# Reading a minibinder interface on a DUF3168 protein

The target, a DUF3168 domain-containing protein from a marine sediment metagenome: MTLHEAIGYRLINSTDITALVSAAKITHGDRPQGGVPCINFFMAGYIPIANGVVESTLFQISCRAAKAEDAVAIAREVAFLFHNLKAVVNGFDFRMGTVENQLLLKEPDTELWHVPIDIRFSNLDSTVN

The starting 91-residue minibinder: SEKERKKTRFPASIITIVAKSGKDYQQLRKLNRKYQKKLDEEMEKYKDLNDEEEIRKVFEKIREKLEKELLKEIKEKGLEGPSVRFDLFIR

Structure prediction before any mutation:
């Protein structure tokens, strides 16, 4: 299981998240079709450490909704799932997850509310001992 | 200590900067990261507290200090307009 699959697994299996955002609206990569509320997440940066044995990977988890209050509520549950995360989730070892920032923005084109959450994950590269 | 499954009994504290536009996004990201780290470091000193009321009291004290510092730095850097929000999650 890769890091992005583990992130997706944790999001979809959170009843607090799925009470706010349908699992079908939680996607890796591009934003899902069919409007809001929705979550998409993607890798925004990558730093190998110790000759590739340890990875530092930045993900953005973007929460969008028609109302600012709803976008913030989704983002709070996402932050709660991942901030200071040290756990094995479905066989993936989250050695540390850290929310580095989160901002509330109104998108001018769509008038949707957007909370982009930057989360840094530390993990072992499964292809290197 | 009653229920273990519904939510983890691990307090988390998060800073949200409310900017409403992306004008100063990169500078505000850096400030958010700086103060989120400060908040995490302060809260870590109290990670062994298990009384919700005491945790909330500690959080409010830290929040008052850091919010004041953050808003001051926003103003000093000419980034006025944003407000800030501190949230505490306890399971």
């Amino acid at each position: 299981m890769t890091l992005h699959e583990a992130i997706g697994y944790r999001l979809i299996n959170s009843t607090d998240i799925t009470a706010l955002v349908s699992a079908a609206k939680i996607t890796h990569g591009d934003r899902p079709q069919g409007g809001v509320p929705c979550i998409n997440f993607f890798m925004a940066g990558y730093i190998p450490i110790a000759n590739g044995v340890v990875e530092s990977t930045l993900f953005q988890i973007s929460c969008r909704a028609a109302k600012a209050e709803d976008a913030v509520a989704i983002a709070r549950e996402v932050a709660f799932l991942f901030h200071n995360l040290k756990a094995v989730v479905n066989g993936f070892d989250f050695r540390m997850g850290t929310v580095e920032n989160q901002l509330l923005l109104k998108e001018p084109d769509t008038e949707l509310w957007h909370v982009p959450i930057d989360i840094r994950f530390s993990n072992l590269d499964s292809t290197v001992n | 200590s009653e229920k273990e499954r519904k939510k983890t009994r691990f307090p988390a504290s998060i800073i949200t900067i409310v900017a409403k536009s992306g004008k100063d996004y990169q500078q505000l990201r850096k400030l958010n990261r700086k103060y989120q780290k400060k908040l995490d470091e302060e809260m870590e000193k109290y990670k062994d507290l298990n009384d919700e009321e005491e945790i909330r009291k500690v959080f409010e004290k830290i929040r008052e200090k850091l919010e004041k510092e953050l808003l001051k730095e926003i103003k000093e850097k000419g980034l006025e307009g944003p407000s800030v929000r501190f949230d505490l999650f306890i399971r």

The site combined the target's strand from T98 to L105 with a helical patch around R76, A79 and F80 and the adjoining H83. The binder's first strand paired with the backbone of target Q102 and L104, its first helix lay against target E100, N101 and L103, and binder F89 rested on the helical patch.

All structures here, and every gain, loss or tie in binding, were computed rather than measured. Each variant was built on the best design so far, called the working design, and compared with it. Substitutions always refer to the binder.

## The first strand and the helical patch

When K7R, T16I and R85L were introduced, the predicted verdict was weaker binding. Binder T16 had hydrogen-bonded to target Q102, which an isoleucine side chain cannot do. K7 had made no steady contact, and R85 had sat near the like-charged target R76. The variant could not be placed reliably, so the cause remained uncertain.

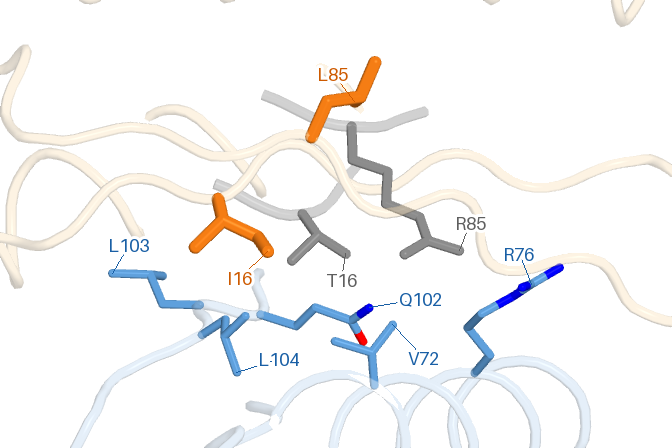
T16I and R85L, overlaid on the earlier pose near target R76 and Q102, with old side chains gray, new ones orange and target residues blue. Dashes in these pictures mark polar contacts in a single prediction; the description keeps to bonds found in a majority of the models.

Predicted affinity following A12P, S13F and R29K increased greatly. In the binder's loop, P12 packed on target F80 and H83, where alanine had made no steady contact. F13, like the serine, only grazed target H83. K29 kept the salt bridge to target D118 and the packing on N101, and added L103. Extra nonpolar contact plausibly helped, though no substitution could be credited alone. This became the working design.

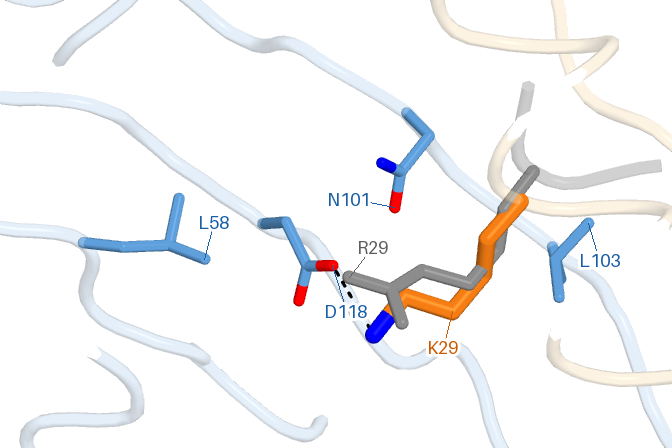
R29K beside target N101, L103 and D118.

As for the variant with E2P, K6Y and F89M, it was predicted to bind about the same. P2 gave up a salt bridge to target R10, while Y6 lay on target F80 as the lysine had. M89 covered target R76, A79 and F80 just like phenylalanine, suggesting that a flexible hydrophobic chain could stand in for the ring. The working design was unchanged.

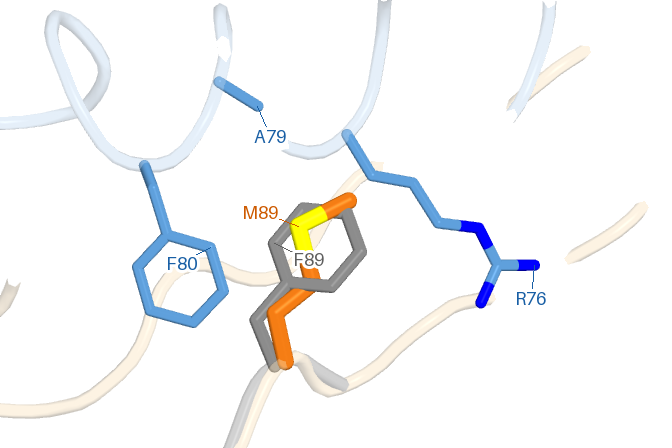
F89M against target R76, A79 and F80.

## Helix 1 and the paired strands

With Q36Y, predicted binding went down sharply. The binder's helical glutamine had only brushed target H83, V99 and E100. Tyrosine packed on target V99, but binder R9 and I14 both lost contacts with target H83. The bulky ring may have disturbed its neighbors' fit.

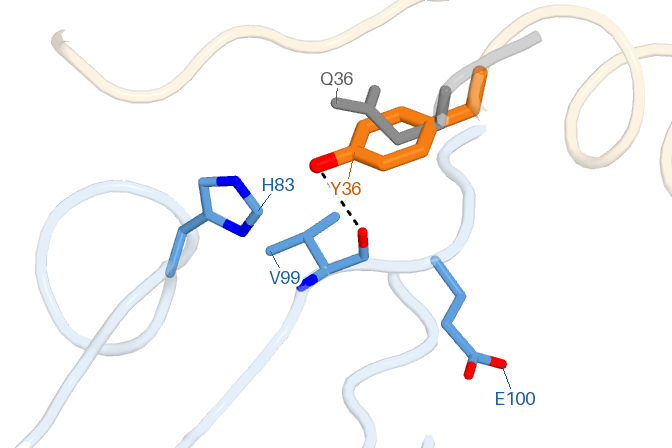
Q36Y among target H83, V99 and E100.

The variant carrying R5Y, I14V and A19N was modelled as binding far less tightly. Y5 extended the arginine's contact with target K86 to A87, V88 and D93, and N19 kept the backbone pairing with target L104. However, binder I14 had packed on target A79, H83, V99 and Q102, and the shorter valine reached only V99. Underfilling that spot was a plausible cause.

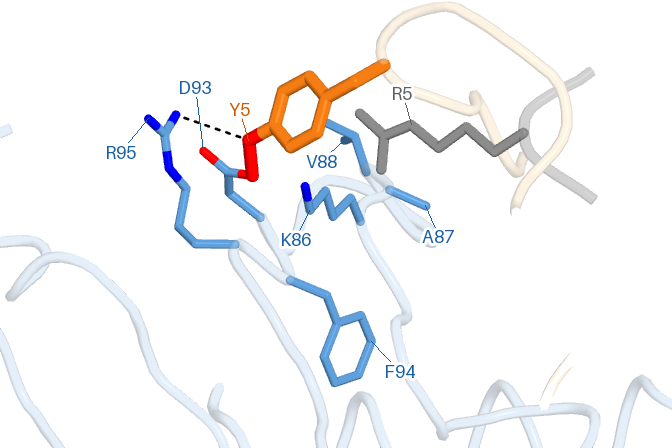
R5Y near target K86, A87, V88 and D93, with the old binder overlaid on the new pose.

Once V18E was introduced, the computed verdict was improvement, and it joined the working design. Both side chains packed on target L104 from the binder's first strand, and no new salt bridge appeared. Glutamate can rest its methylenes on a leucine while leaving its charge in water, but the contacts did not explain the gain.

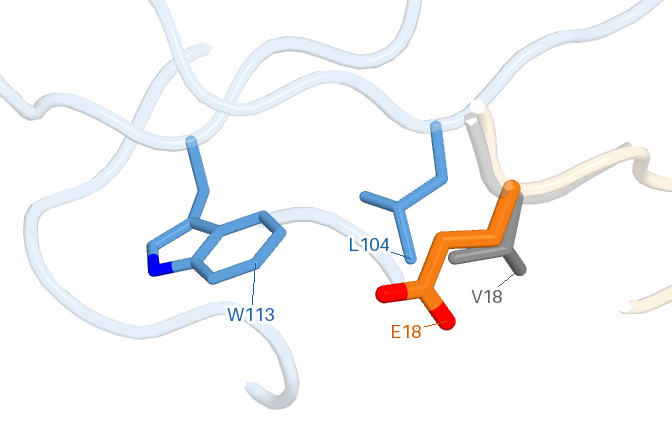
V18E beside target L104 and W113.

Expected affinity after R5Q, A19K and N32M decreased steeply, and no dependable pose emerged. Binder R5 had lacked steady contacts in the working design, and A19 had paired with target L104. N32 had packed on target N101 and L103 and hydrogen-bonded to the backbone of Q102. Methionine lacks that amide, one possible reason for the loss.

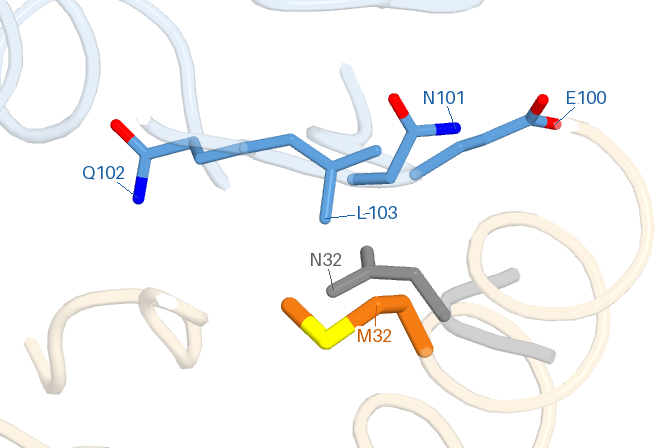
N32M near target E100, N101, Q102 and L103.

The T16V variant was predicted to bind far worse. Valine is nearly threonine's shape, with a methyl in place of the hydroxyl. It still packed on target Q102, but lost the hydrogen bond to it and the contact with target L103. Together with the earlier T16I variant, this suggested that the hydroxyl mattered.

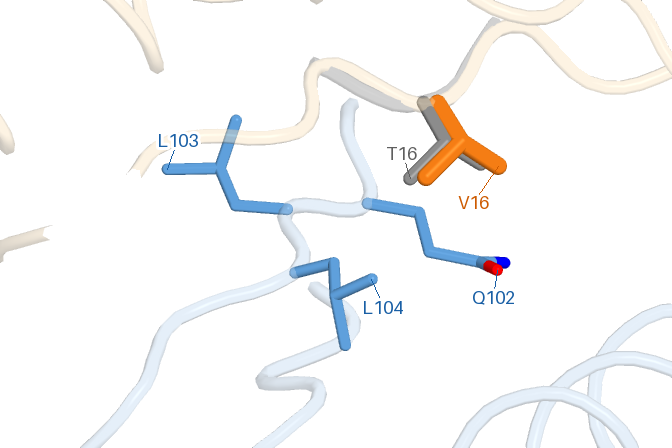
T16V beside target Q102, L103 and L104.

## The margins of the site

With I90L, predicted binding stayed put, and the substitution was not kept. In the binder's last loop, isoleucine had skimmed target R76 and F80. Leucine made a backbone hydrogen bond to target R76, evidently without much benefit.

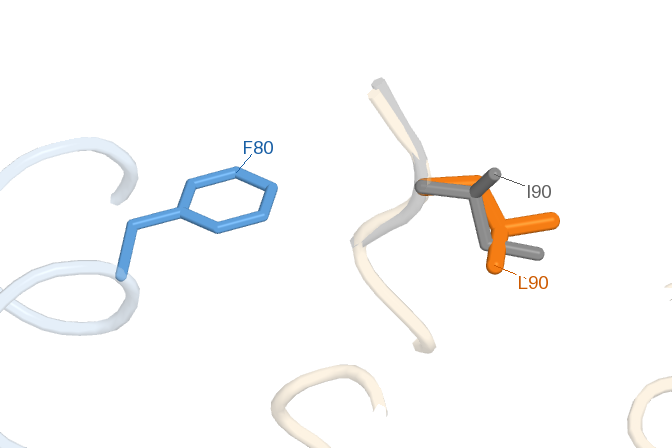
I90L near target F80.

The L28F variant was computed to bind less tightly. In the binder's first helix, leucine had hardly reached target L103, whereas phenylalanine packed on it. Several backbone hydrogen bonds appeared elsewhere, while binder P12 lost target A79. These mixed changes offered no clear explanation.

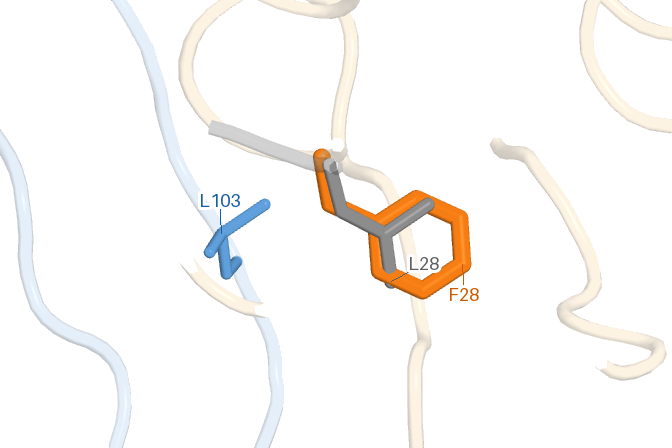
L28F beside target L103.

When I15T, R33W and D40Q went in, the predicted verdict was severe impairment, with no trustworthy pose. Binder I15 had only lightly touched target Q102, and D40 target H83, T98 and V99. R33 had lain against target E100, so exchanging its positive charge for a bulky ring may have contributed.

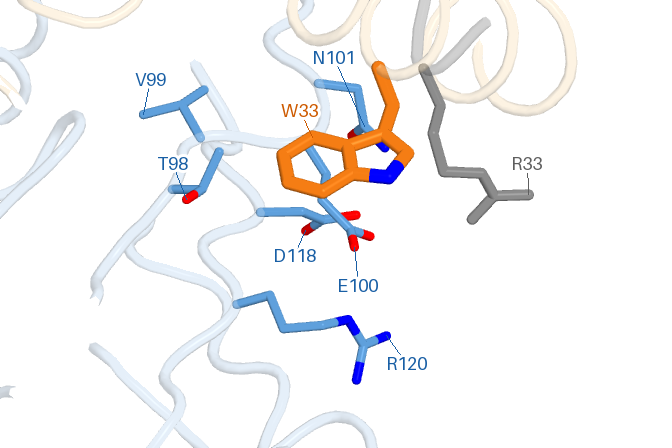
R33W near target E100 and N101, overlaid on the earlier pose.

## The binder's loops and charged contacts

Modelled affinity following E2S, R5K and A19I increased, and all three entered the working design. S2 gave up the salt bridge to target R10, and position 5 remained without steady contacts. I19 kept the backbone pairing with target L104 and added packing on L103. That hydrophobic contact was the likeliest benefit, though it was never tested alone.

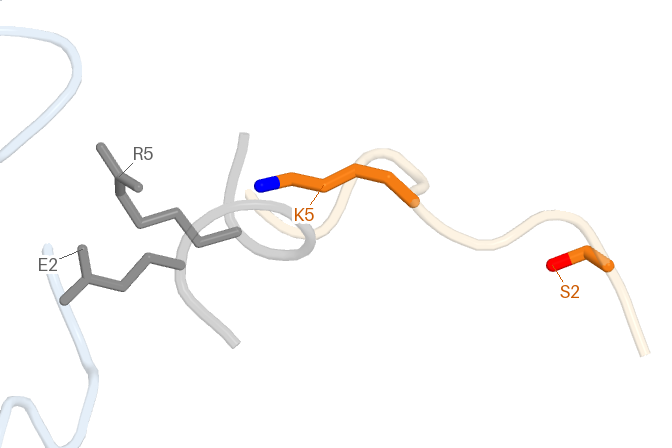
R5K and E2S, with the old binder overlaid on the new pose and no target residue close enough to draw.

The variant with T8V, P11V and K77R was expected to bind much worse. None of these binder positions had made steady contact, and afterward only V11 grazed target F80. Nearby, binder R9 lost its hydrogen bonds to the backbone of target F80 and H83. Removing a rigid proline may have unsettled the loop.

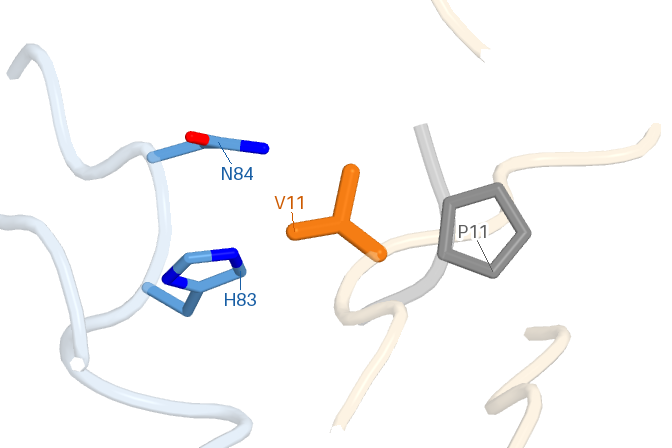
P11V near target H83 and N84.

With P11V, R85K and D87E, predicted binding fell a long way. All three positions went from no steady contact to meeting the target: V11 packed on F80 and H83, while K85 approached the like-charged R76 and E87 formed a salt bridge with it. However, binder P12 lost target A79 and F80, and R9 lost its bond to target H83. Both P11V variants thus disturbed this loop, although neither isolated the substitution.

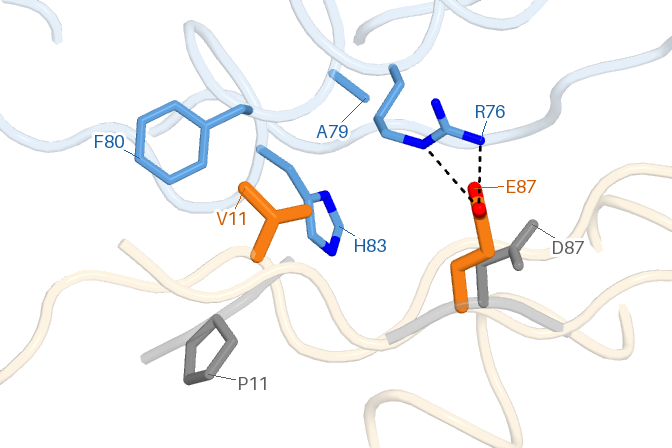
P11V and D87E with target R76, A79, F80 and H83.

The variant combining I19D, K29R and F89R was modelled as binding far less tightly. D19 lost the packing on target L103. R29 kept the salt bridge to target D118 but lost N101. R89 gained a salt bridge to target E77 and still touched F80, but left R76 and A79. The new charges apparently compensated poorly for the lost packing.

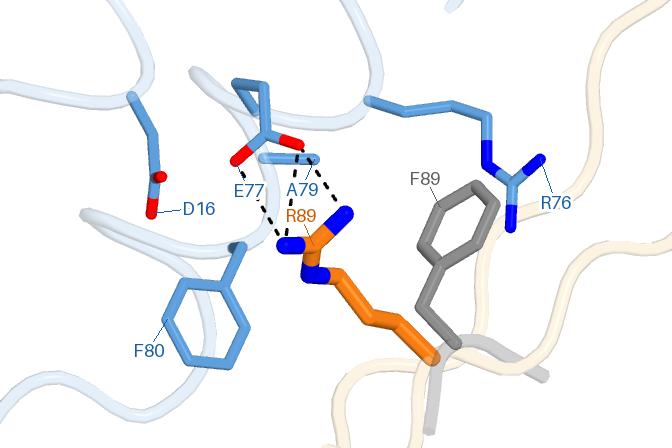
F89R near target R76, E77, A79 and F80.

When R9Y, R33Y and F89V were introduced, the computed verdict was impairment. Y9 lost the arginine's hydrogen bonds to the backbone of target F80 and H83. Y33 packed on target E100 instead of forming a salt bridge, and the small V89 reached only target R76. Any of these losses could have contributed.

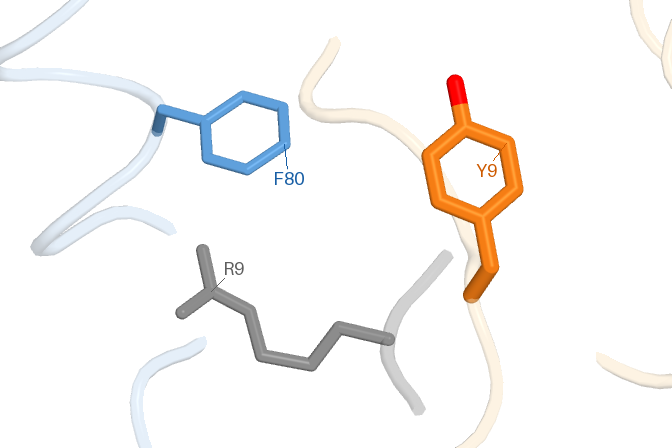
R9Y near target F80, with the old binder overlaid on the new pose.

Predicted affinity following D40K decreased greatly. The binder's helical aspartate had sat loosely by target H83, T98 and V99. Lysine hydrogen-bonded to target T98, while binder T16 lost target L103. The charge reversal may have been unfavorable, but the contacts left so large a drop unexplained.

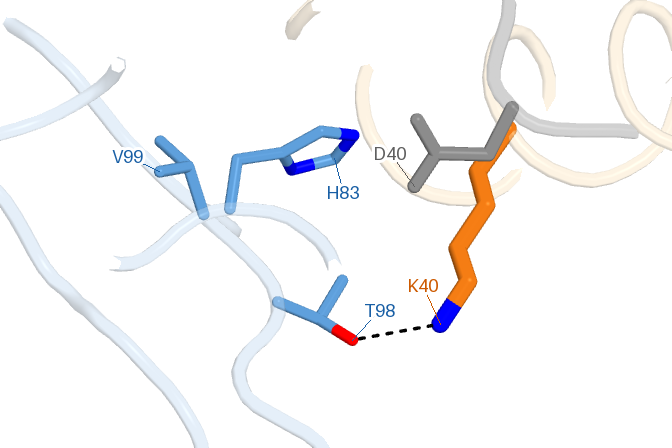
D40K beside target H83, T98 and V99.

## The whole interface

The best design carried E2S, R5K, A12P, S13F, V18E, A19I and R29K. It had a confidently modelled interface and was predicted to bind far better than the start.

Its sequence: SSKEKKKTRFPPFIITIEIKSGKDYQQLKKLNRKYQKKLDEEMEKYKDLNDEEEIRKVFEKIREKLEKELLKEIKEKGLEGPSVRFDLFIR

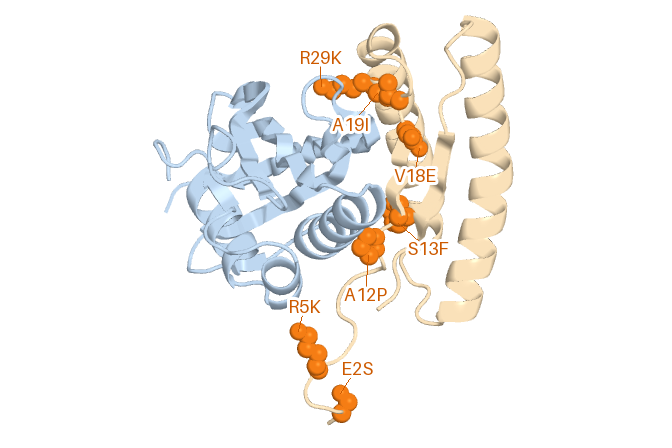
The final complex, with the target pale blue, the binder pale orange and side chains differing from the start as orange spheres.

The predictions favored a binder strand paired with target Q102 and L104 through positions 17 and 19, with threonine's hydroxyl at 16 and glutamate over valine at 18. Variants with several substitutions pointed, less certainly, to isoleucine at 14 and 19, prolines at 11 and 12, and phenylalanine or methionine at 89 to cover the target's helical patch. They also supported binder R9 and N32 for hydrogen bonds to the target backbone, and K29 and R33 opposite target D118 and E100.

The predictions disfavored nonpolar replacements at binder position 16, the aromatic rings tried at 28 and 36, and lysine at 40. Designs with polar or charged residues at 19 also fared poorly. A new contact was often not enough, especially when existing packing or hydrogen bonds were lost along the way.